Target, an ABC transporter substrate-binding protein from Gammaproteobacteria (possibly one domain of it): AEPLTATLSRIAPVQSIALYEPGSDLWQRLHEATLTVAGLVNKTAEARELLARLDSDLAQMKATLPANIPPLLVVQFIDERHVRVFGRDSLFEAVMQRLGLRNAWTVQTNAWGFSVASIEQFLAFPEARLVVVDPIPVGVNERLQEPGLWQ

Starting minibinder, 88 residues: SLEMPKVIKQYKETIAKMISTFDKIEALRAKNKKKGNKDKKIAKQINALTKELNKNIQRAKELVLKMLTLKVLEMRQIFSLFKRYIIN

The two are predicted to dock like this:
């Protein structure tokens, strides 16, 4: 969408909304963007309700968190050997920061908030707890039962 | 579900329609200017295309809101995911 800004500006005023700026607070920016755009289409009440439910989920989760949660390694399997690892600038990182959870993957990620890594790289994070994002490709469940990945 | 790719596709299609409609309007304005801006048939065509353009601009805004809504819902699903793995 941004490469088209010059073309679209000839048609109508263009407002750019930067949701995924590196180092920015994605949670806050998502709130602001949602309300701004909802105002443009007269859906502010619906947007406020949606965001209130999100805020309620946060408050409830904070109230129930146990102490001493290990760092988390949030992955989505691409195939049996490769994963997207979510870190800086990811939606998962934004949630973890609001809950006070630690992300084991501290390496800079792409604009979508992930790095592509092999499963062998998990061995560098023996104290991290693995969180697997659905969907899980066929065959991966059997590999997850193997002891080397969960230890 | 994977609703987001569908919404992104609809957004791109809507943007393409906006650009195409705008180009048609500009061509008709140029044609009418050569005739001293007095061709009522061209003016009618421009008005119809302008209505179509405005409709697509509004739809583009609605699709952006839909994408943001889906992202908020994705965030809510992340709480369920973390609950599952933190509570184990």

The site was a largely hydrophobic stretch of target helices, with strands and loops at one end. The binder's second helix made most of the contacts, with a few from its first. All structures and binding outcomes here were computed rather than measured. Each step mutated the parent sequence, meaning the best binder so far, and was compared with it.

Lysine 83 to histidine with arginine 84 to glutamine was predicted to reduce affinity. His83 kept the contact with target Met61 and added a hydrogen bond to Thr64, while Gln84 lost arginine's faint touch on target Val132. Binder Met75 and Phe79 also lost some packing. Either mutation could have been responsible, and neither was kept.

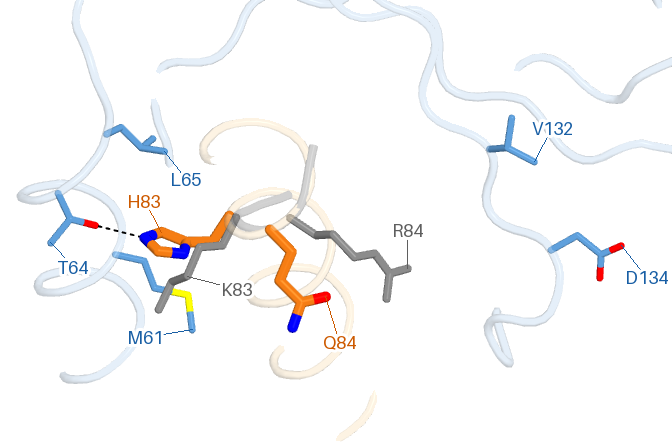
Lysine 83 to histidine and arginine 84 to glutamine near target Met61, Thr64 and Val132, with old side chains gray, new ones orange and target residues blue. Here and below, any dashes link polar atoms that lie close in one sampled model; the discussion ignores those that don't recur across predictions.

Isoleucine 78 to glutamine with isoleucine 86 to valine made predicted binding weaker. Ile78 had lain against target Leu91, Phe92 and Val95, but polar glutamine held only Phe92. The shorter Val86 kept target Ile69 and traded Pro66 and Leu101 for Leu65 and Leu72. Poorer hydrophobic coverage was a plausible cause, and both were dropped.

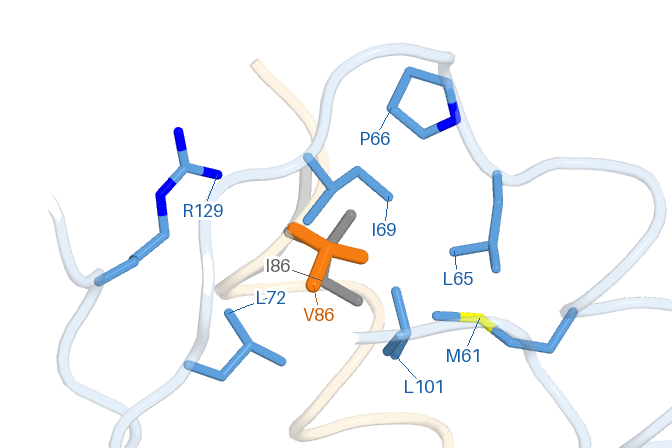
Isoleucine 86 to valine among target Leu65, Pro66, Ile69, Leu72 and Leu101.

The computed affinity of the leucine 65 to isoleucine variant came out far behind. Binder Leu65 had rested on target Val37, Ala38 and Lys43, and with isoleucine the complex could not be placed reliably. The two are equally large, so branching next to the backbone may have spoiled the fit.

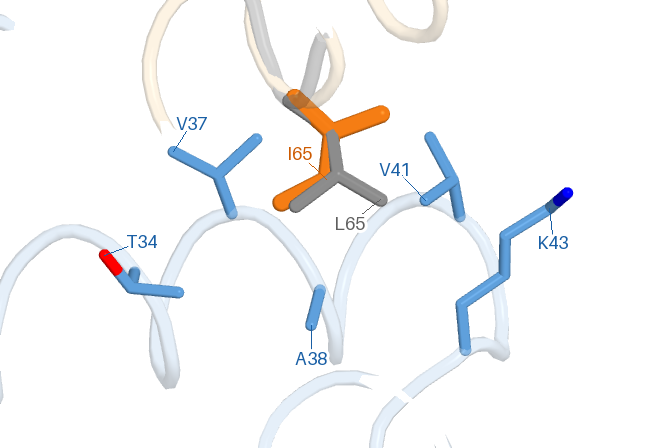
Leucine 65 to isoleucine beside target Val37, Ala38 and Lys43.

For phenylalanine 79 to leucine, predicted binding was higher. Leucine kept target Asp57, Leu58, Val95 and Leu99 but gave up Trp27, Leu54 and Met61, while binder Tyr85 gained a hydrogen bond to the backbone of target Val132. Perhaps the smaller side chain let the helix settle more comfortably. This became the parent sequence.

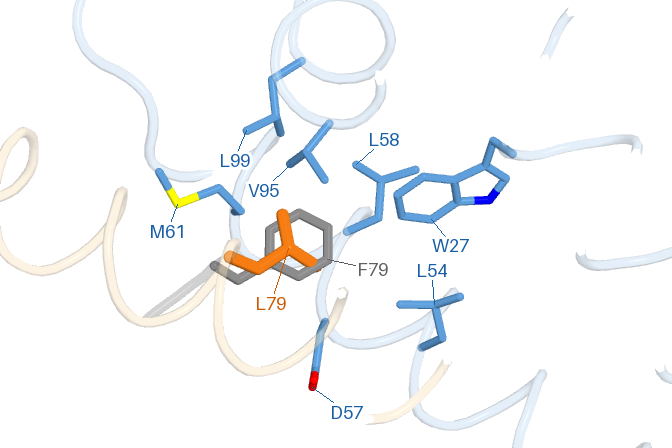
Phenylalanine 79 to leucine among target Trp27, Leu58, Val95 and Leu99.

Phenylalanine 82 to arginine seemed to hurt modelled binding. The ring had filled a pocket of target Leu72, Val74, Phe92, Val95, Met96 and Val131, whereas arginine only grazed Asp134. The binder shifted, and its Tyr85 lost a backbone hydrogen bond to target Arg129. Burying a charge in that pocket was probably too costly, and Phe82 stayed.

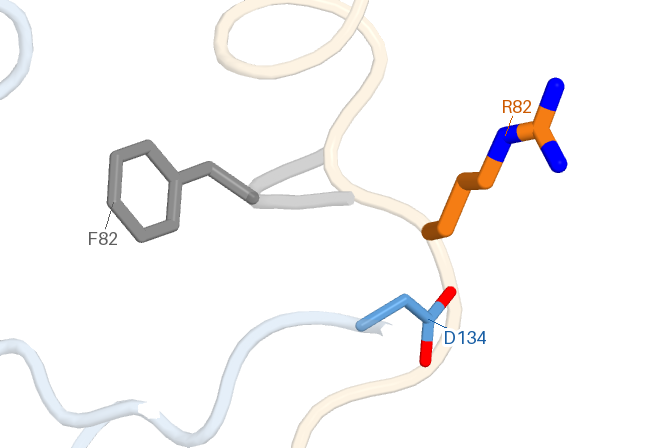
Phenylalanine 82 to arginine near target Asp134, with the old binder laid onto the new pose.

Leucine 68 to tyrosine with phenylalanine 82 to leucine was predicted to roughly preserve affinity. Tyr68 added target Leu19, Leu30 and Thr34 to the existing Ala33 and Val37 contacts, while Leu82 sat only loosely in the hydrophobic pocket. A gain may have offset a loss, or both may have mattered little. Neither was carried forward.

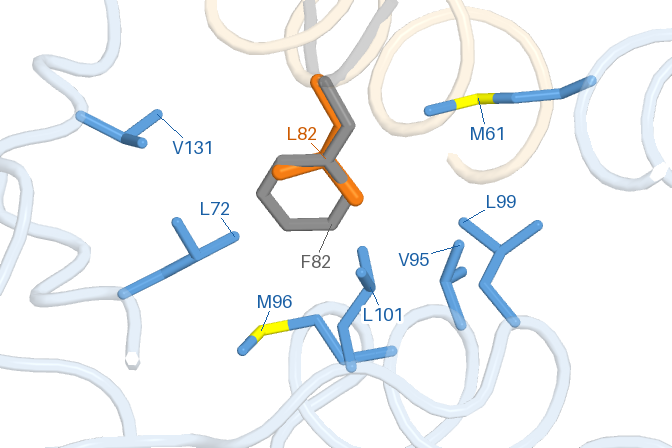
Phenylalanine 82 to leucine among target Leu72, Val95, Met96 and Val131.

Leucine 65 to lysine with phenylalanine 82 to alanine made predicted binding much weaker. No dependable pose remained. One mutation put a charge next to target Val37 and Ala38, and the other removed the ring from the pocket around target Phe92. Either could have sufficed, so the blame could not be divided.

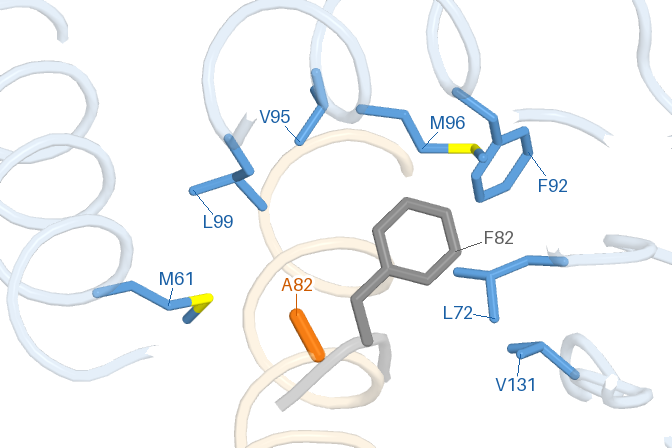
Phenylalanine 82 to alanine with target Leu72, Phe92, Val95 and Met96.

With isoleucine 57 to tryptophan and glutamate 74 to arginine, computed affinity came out ahead. Position 57 went from brushing target Ile11 and Ala12 to brushing Ala12 and Pro13. Position 74 lay against target Leu91 with either charge, and binder Val72 picked up target Leu51. These small changes did not explain the gain, but both mutations entered the parent sequence.

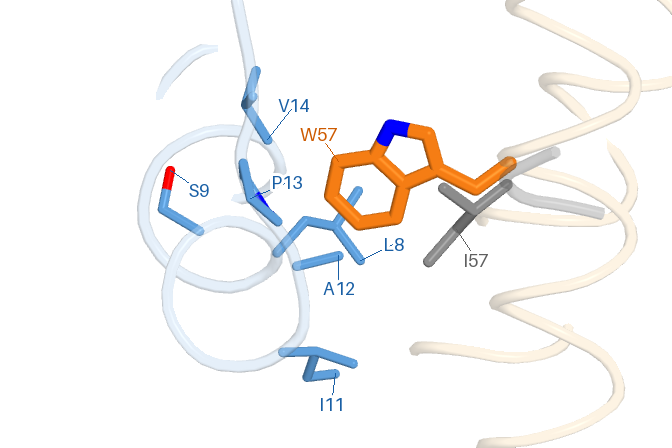
Isoleucine 57 to tryptophan near target Ile11, Ala12 and Pro13.

For tryptophan 57 to isoleucine with leucine 68 to phenylalanine, predicted binding was lower. Ile57 returned to its light touch on target Ile11 and Ala12, and binder Lys61 lost target Leu40. Phe68 reached the same five target residues as tyrosine had, so wider contact there did not guarantee a gain. Both were discarded.

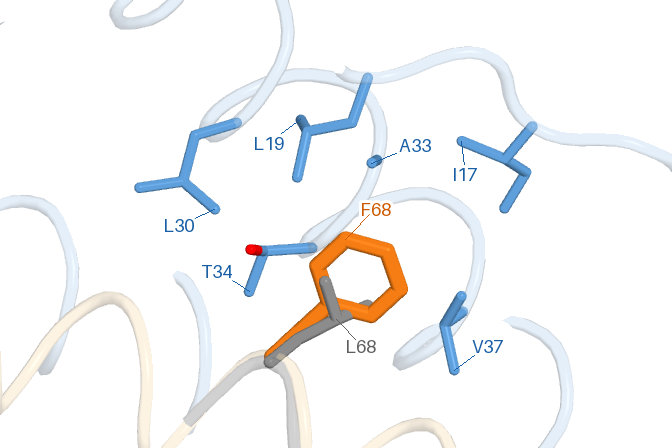
Leucine 68 to phenylalanine among target Leu19, Leu30, Ala33 and Val37.

Isoleucine 78 to phenylalanine seemed to hurt modelled binding badly. The new ring left target Leu91 and reached Val74 and Val133 while keeping Phe92 and Val95. One helical turn away, binder Phe82 lost target Val74 and Phe92, which suggested that the two rings competed for the same space. Ile78 stayed.

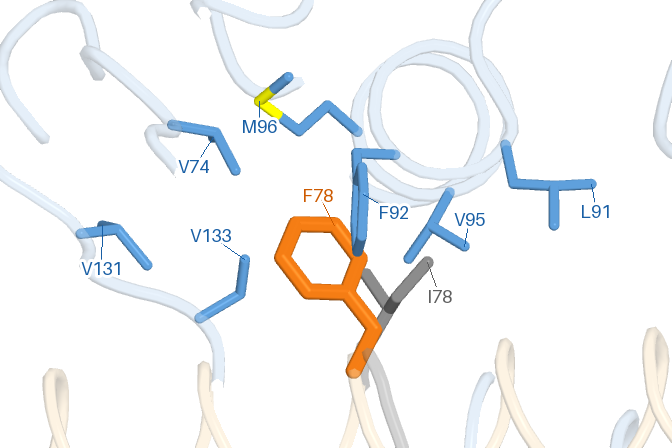
Isoleucine 78 to phenylalanine among target Val74, Leu91, Phe92 and Val133.

Arginine 76 to valine was predicted to reduce affinity. Arginine had formed a salt bridge with target Asp57 and lain along Arg53 and Leu54, whereas valine reached only Leu54. The bridge and packing apparently outweighed any repulsion from target Arg53, and the arginine was retained.

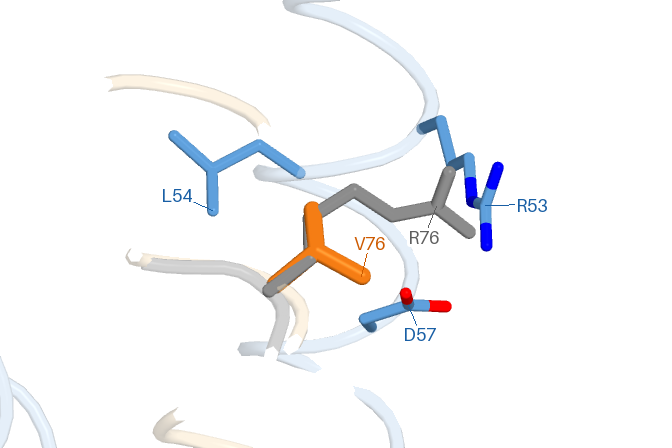
Arginine 76 to valine beside target Arg53, Leu54 and Asp57.

Phenylalanine 22 to arginine, in the first helix, made predicted binding stronger. Both side chains lay against target Leu4. Further along that helix, binder Ile8 gained target Leu19, and binder Tyr11 gained packing and a hydrogen bond with target Gln15. The benefit may therefore have come indirectly, through how the helix sat. Arg22 joined the parent sequence.

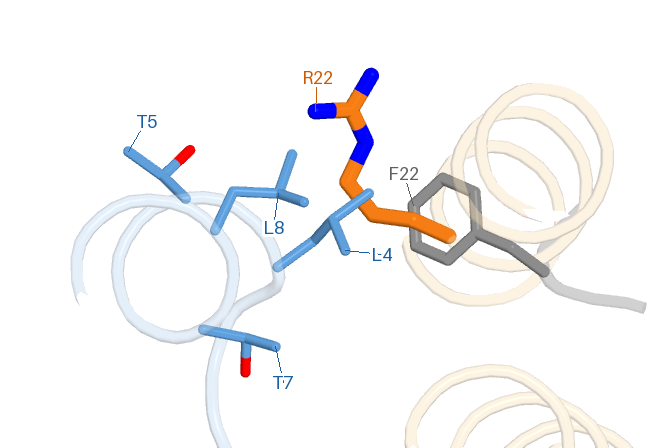
Phenylalanine 22 to arginine near target Leu4, Thr5, Thr7 and Leu8.

The computed affinity of the tryptophan 57 to tyrosine variant came out about even. In this parent sequence Trp57 rested on target Thr7 and Ile11, and tyrosine did likewise. The new Ile8 contact and Tyr11 hydrogen bond on the binder disappeared without evident cost, casting doubt on their part in the previous gain. Trp57 stayed.

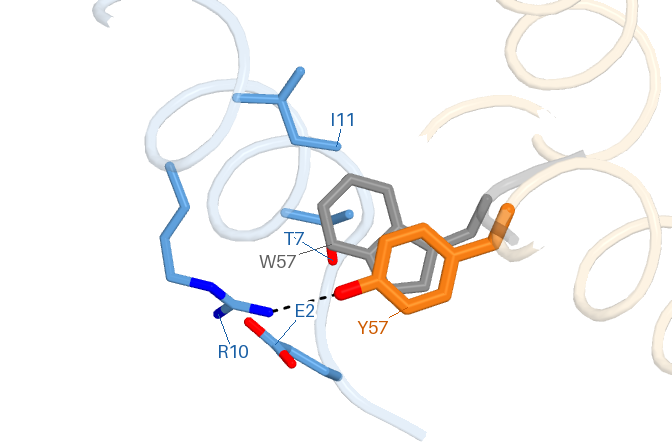
Tryptophan 57 to tyrosine beside target Thr7 and Ile11.

For methionine 75 to glutamate with tyrosine 85 to glutamine, predicted binding was far lower. Glu75 kept target Trp27 but lost Leu91 and Val95. Gln85 kept target Val131 and hydrogen-bonded to the Val132 backbone, but lost Leu130 and the backbone bond to Arg129. A charge on a hydrophobic patch and a missing ring on the strand were both plausible causes, and neither mutation was kept.

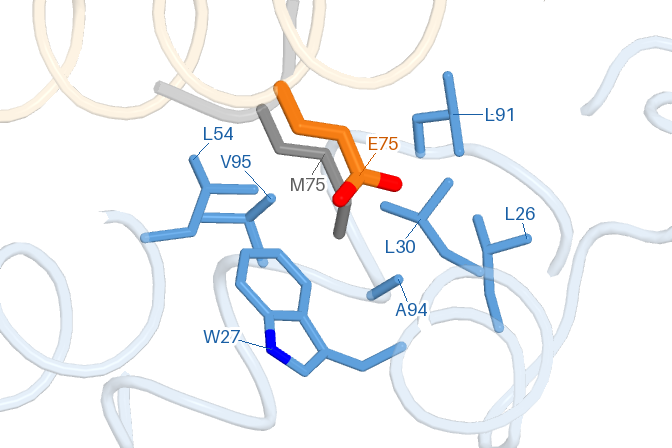
Methionine 75 to glutamate among target Trp27, Leu91 and Val95.

Lysine 61 to glycine seemed not to matter for modelled binding. Lysine had lain across target Leu40 and Val41, while glycine merely skimmed Val37 and Val41. Binder Trp57 and Gln58 picked up Leu40 and Val41 respectively, perhaps compensating. The parent sequence stood.

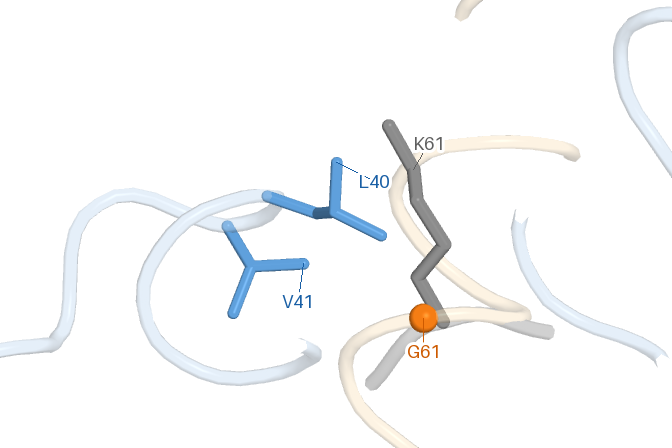
Lysine 61 to glycine beside target Leu40 and Val41.

Tryptophan 57 to isoleucine, this time alone, was predicted to leave affinity about the same. Isoleucine kept target Thr7 and lost Ile11, and it was not adopted. This hinted that Arg74 drove the earlier paired gain and Phe68 the paired loss, although the parent sequence had since acquired Arg22.

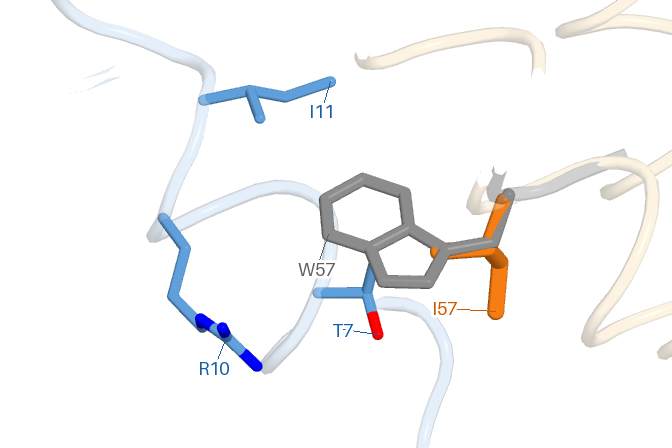
Tryptophan 57 to isoleucine near target Thr7, Arg10 and Ile11.

The best design carried phenylalanine 22 to arginine, isoleucine 57 to tryptophan, glutamate 74 to arginine and phenylalanine 79 to leucine. It had a confidently modelled interface and was predicted to bind far better than the start.

Final binder: SLEMPKVIKQYKETIAKMISTRDKIEALRAKNKKKGNKDKKIAKQINALTKELNKNWQRAKELVLKMLTLKVLRMRQILSLFKRYIIN

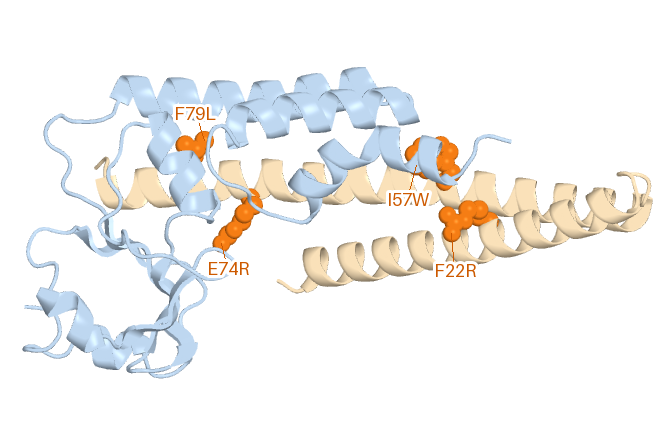
The whole final complex, with the target pale blue, the binder pale orange and side chains that differ from the start as orange spheres.

For this target, the predictions favored a binder helix with a closely fitted hydrophobic face. That meant leucine at binder position 65 against target Val37 and Ala38, isoleucine at 78 against target Leu91 and Phe92, and leucine rather than phenylalanine at 79. Position 82 suited phenylalanine in the pocket around target Val74 and Met96, with leucine tolerated alongside Tyr68. Binder Met75, Tyr85 and Ile86 also looked worth keeping, though each was changed only as part of a pair.

Around that core, the predictions favored binder Arg76 for its salt bridge to target Asp57, Arg22 in the first helix and, less certainly, Arg74. Binder positions 57 and 61 appeared forgiving. They argued against isoleucine at 65, a second ring crowding in at 78, a short side chain at 76 and charges on the hydrophobic face, most clearly at 82.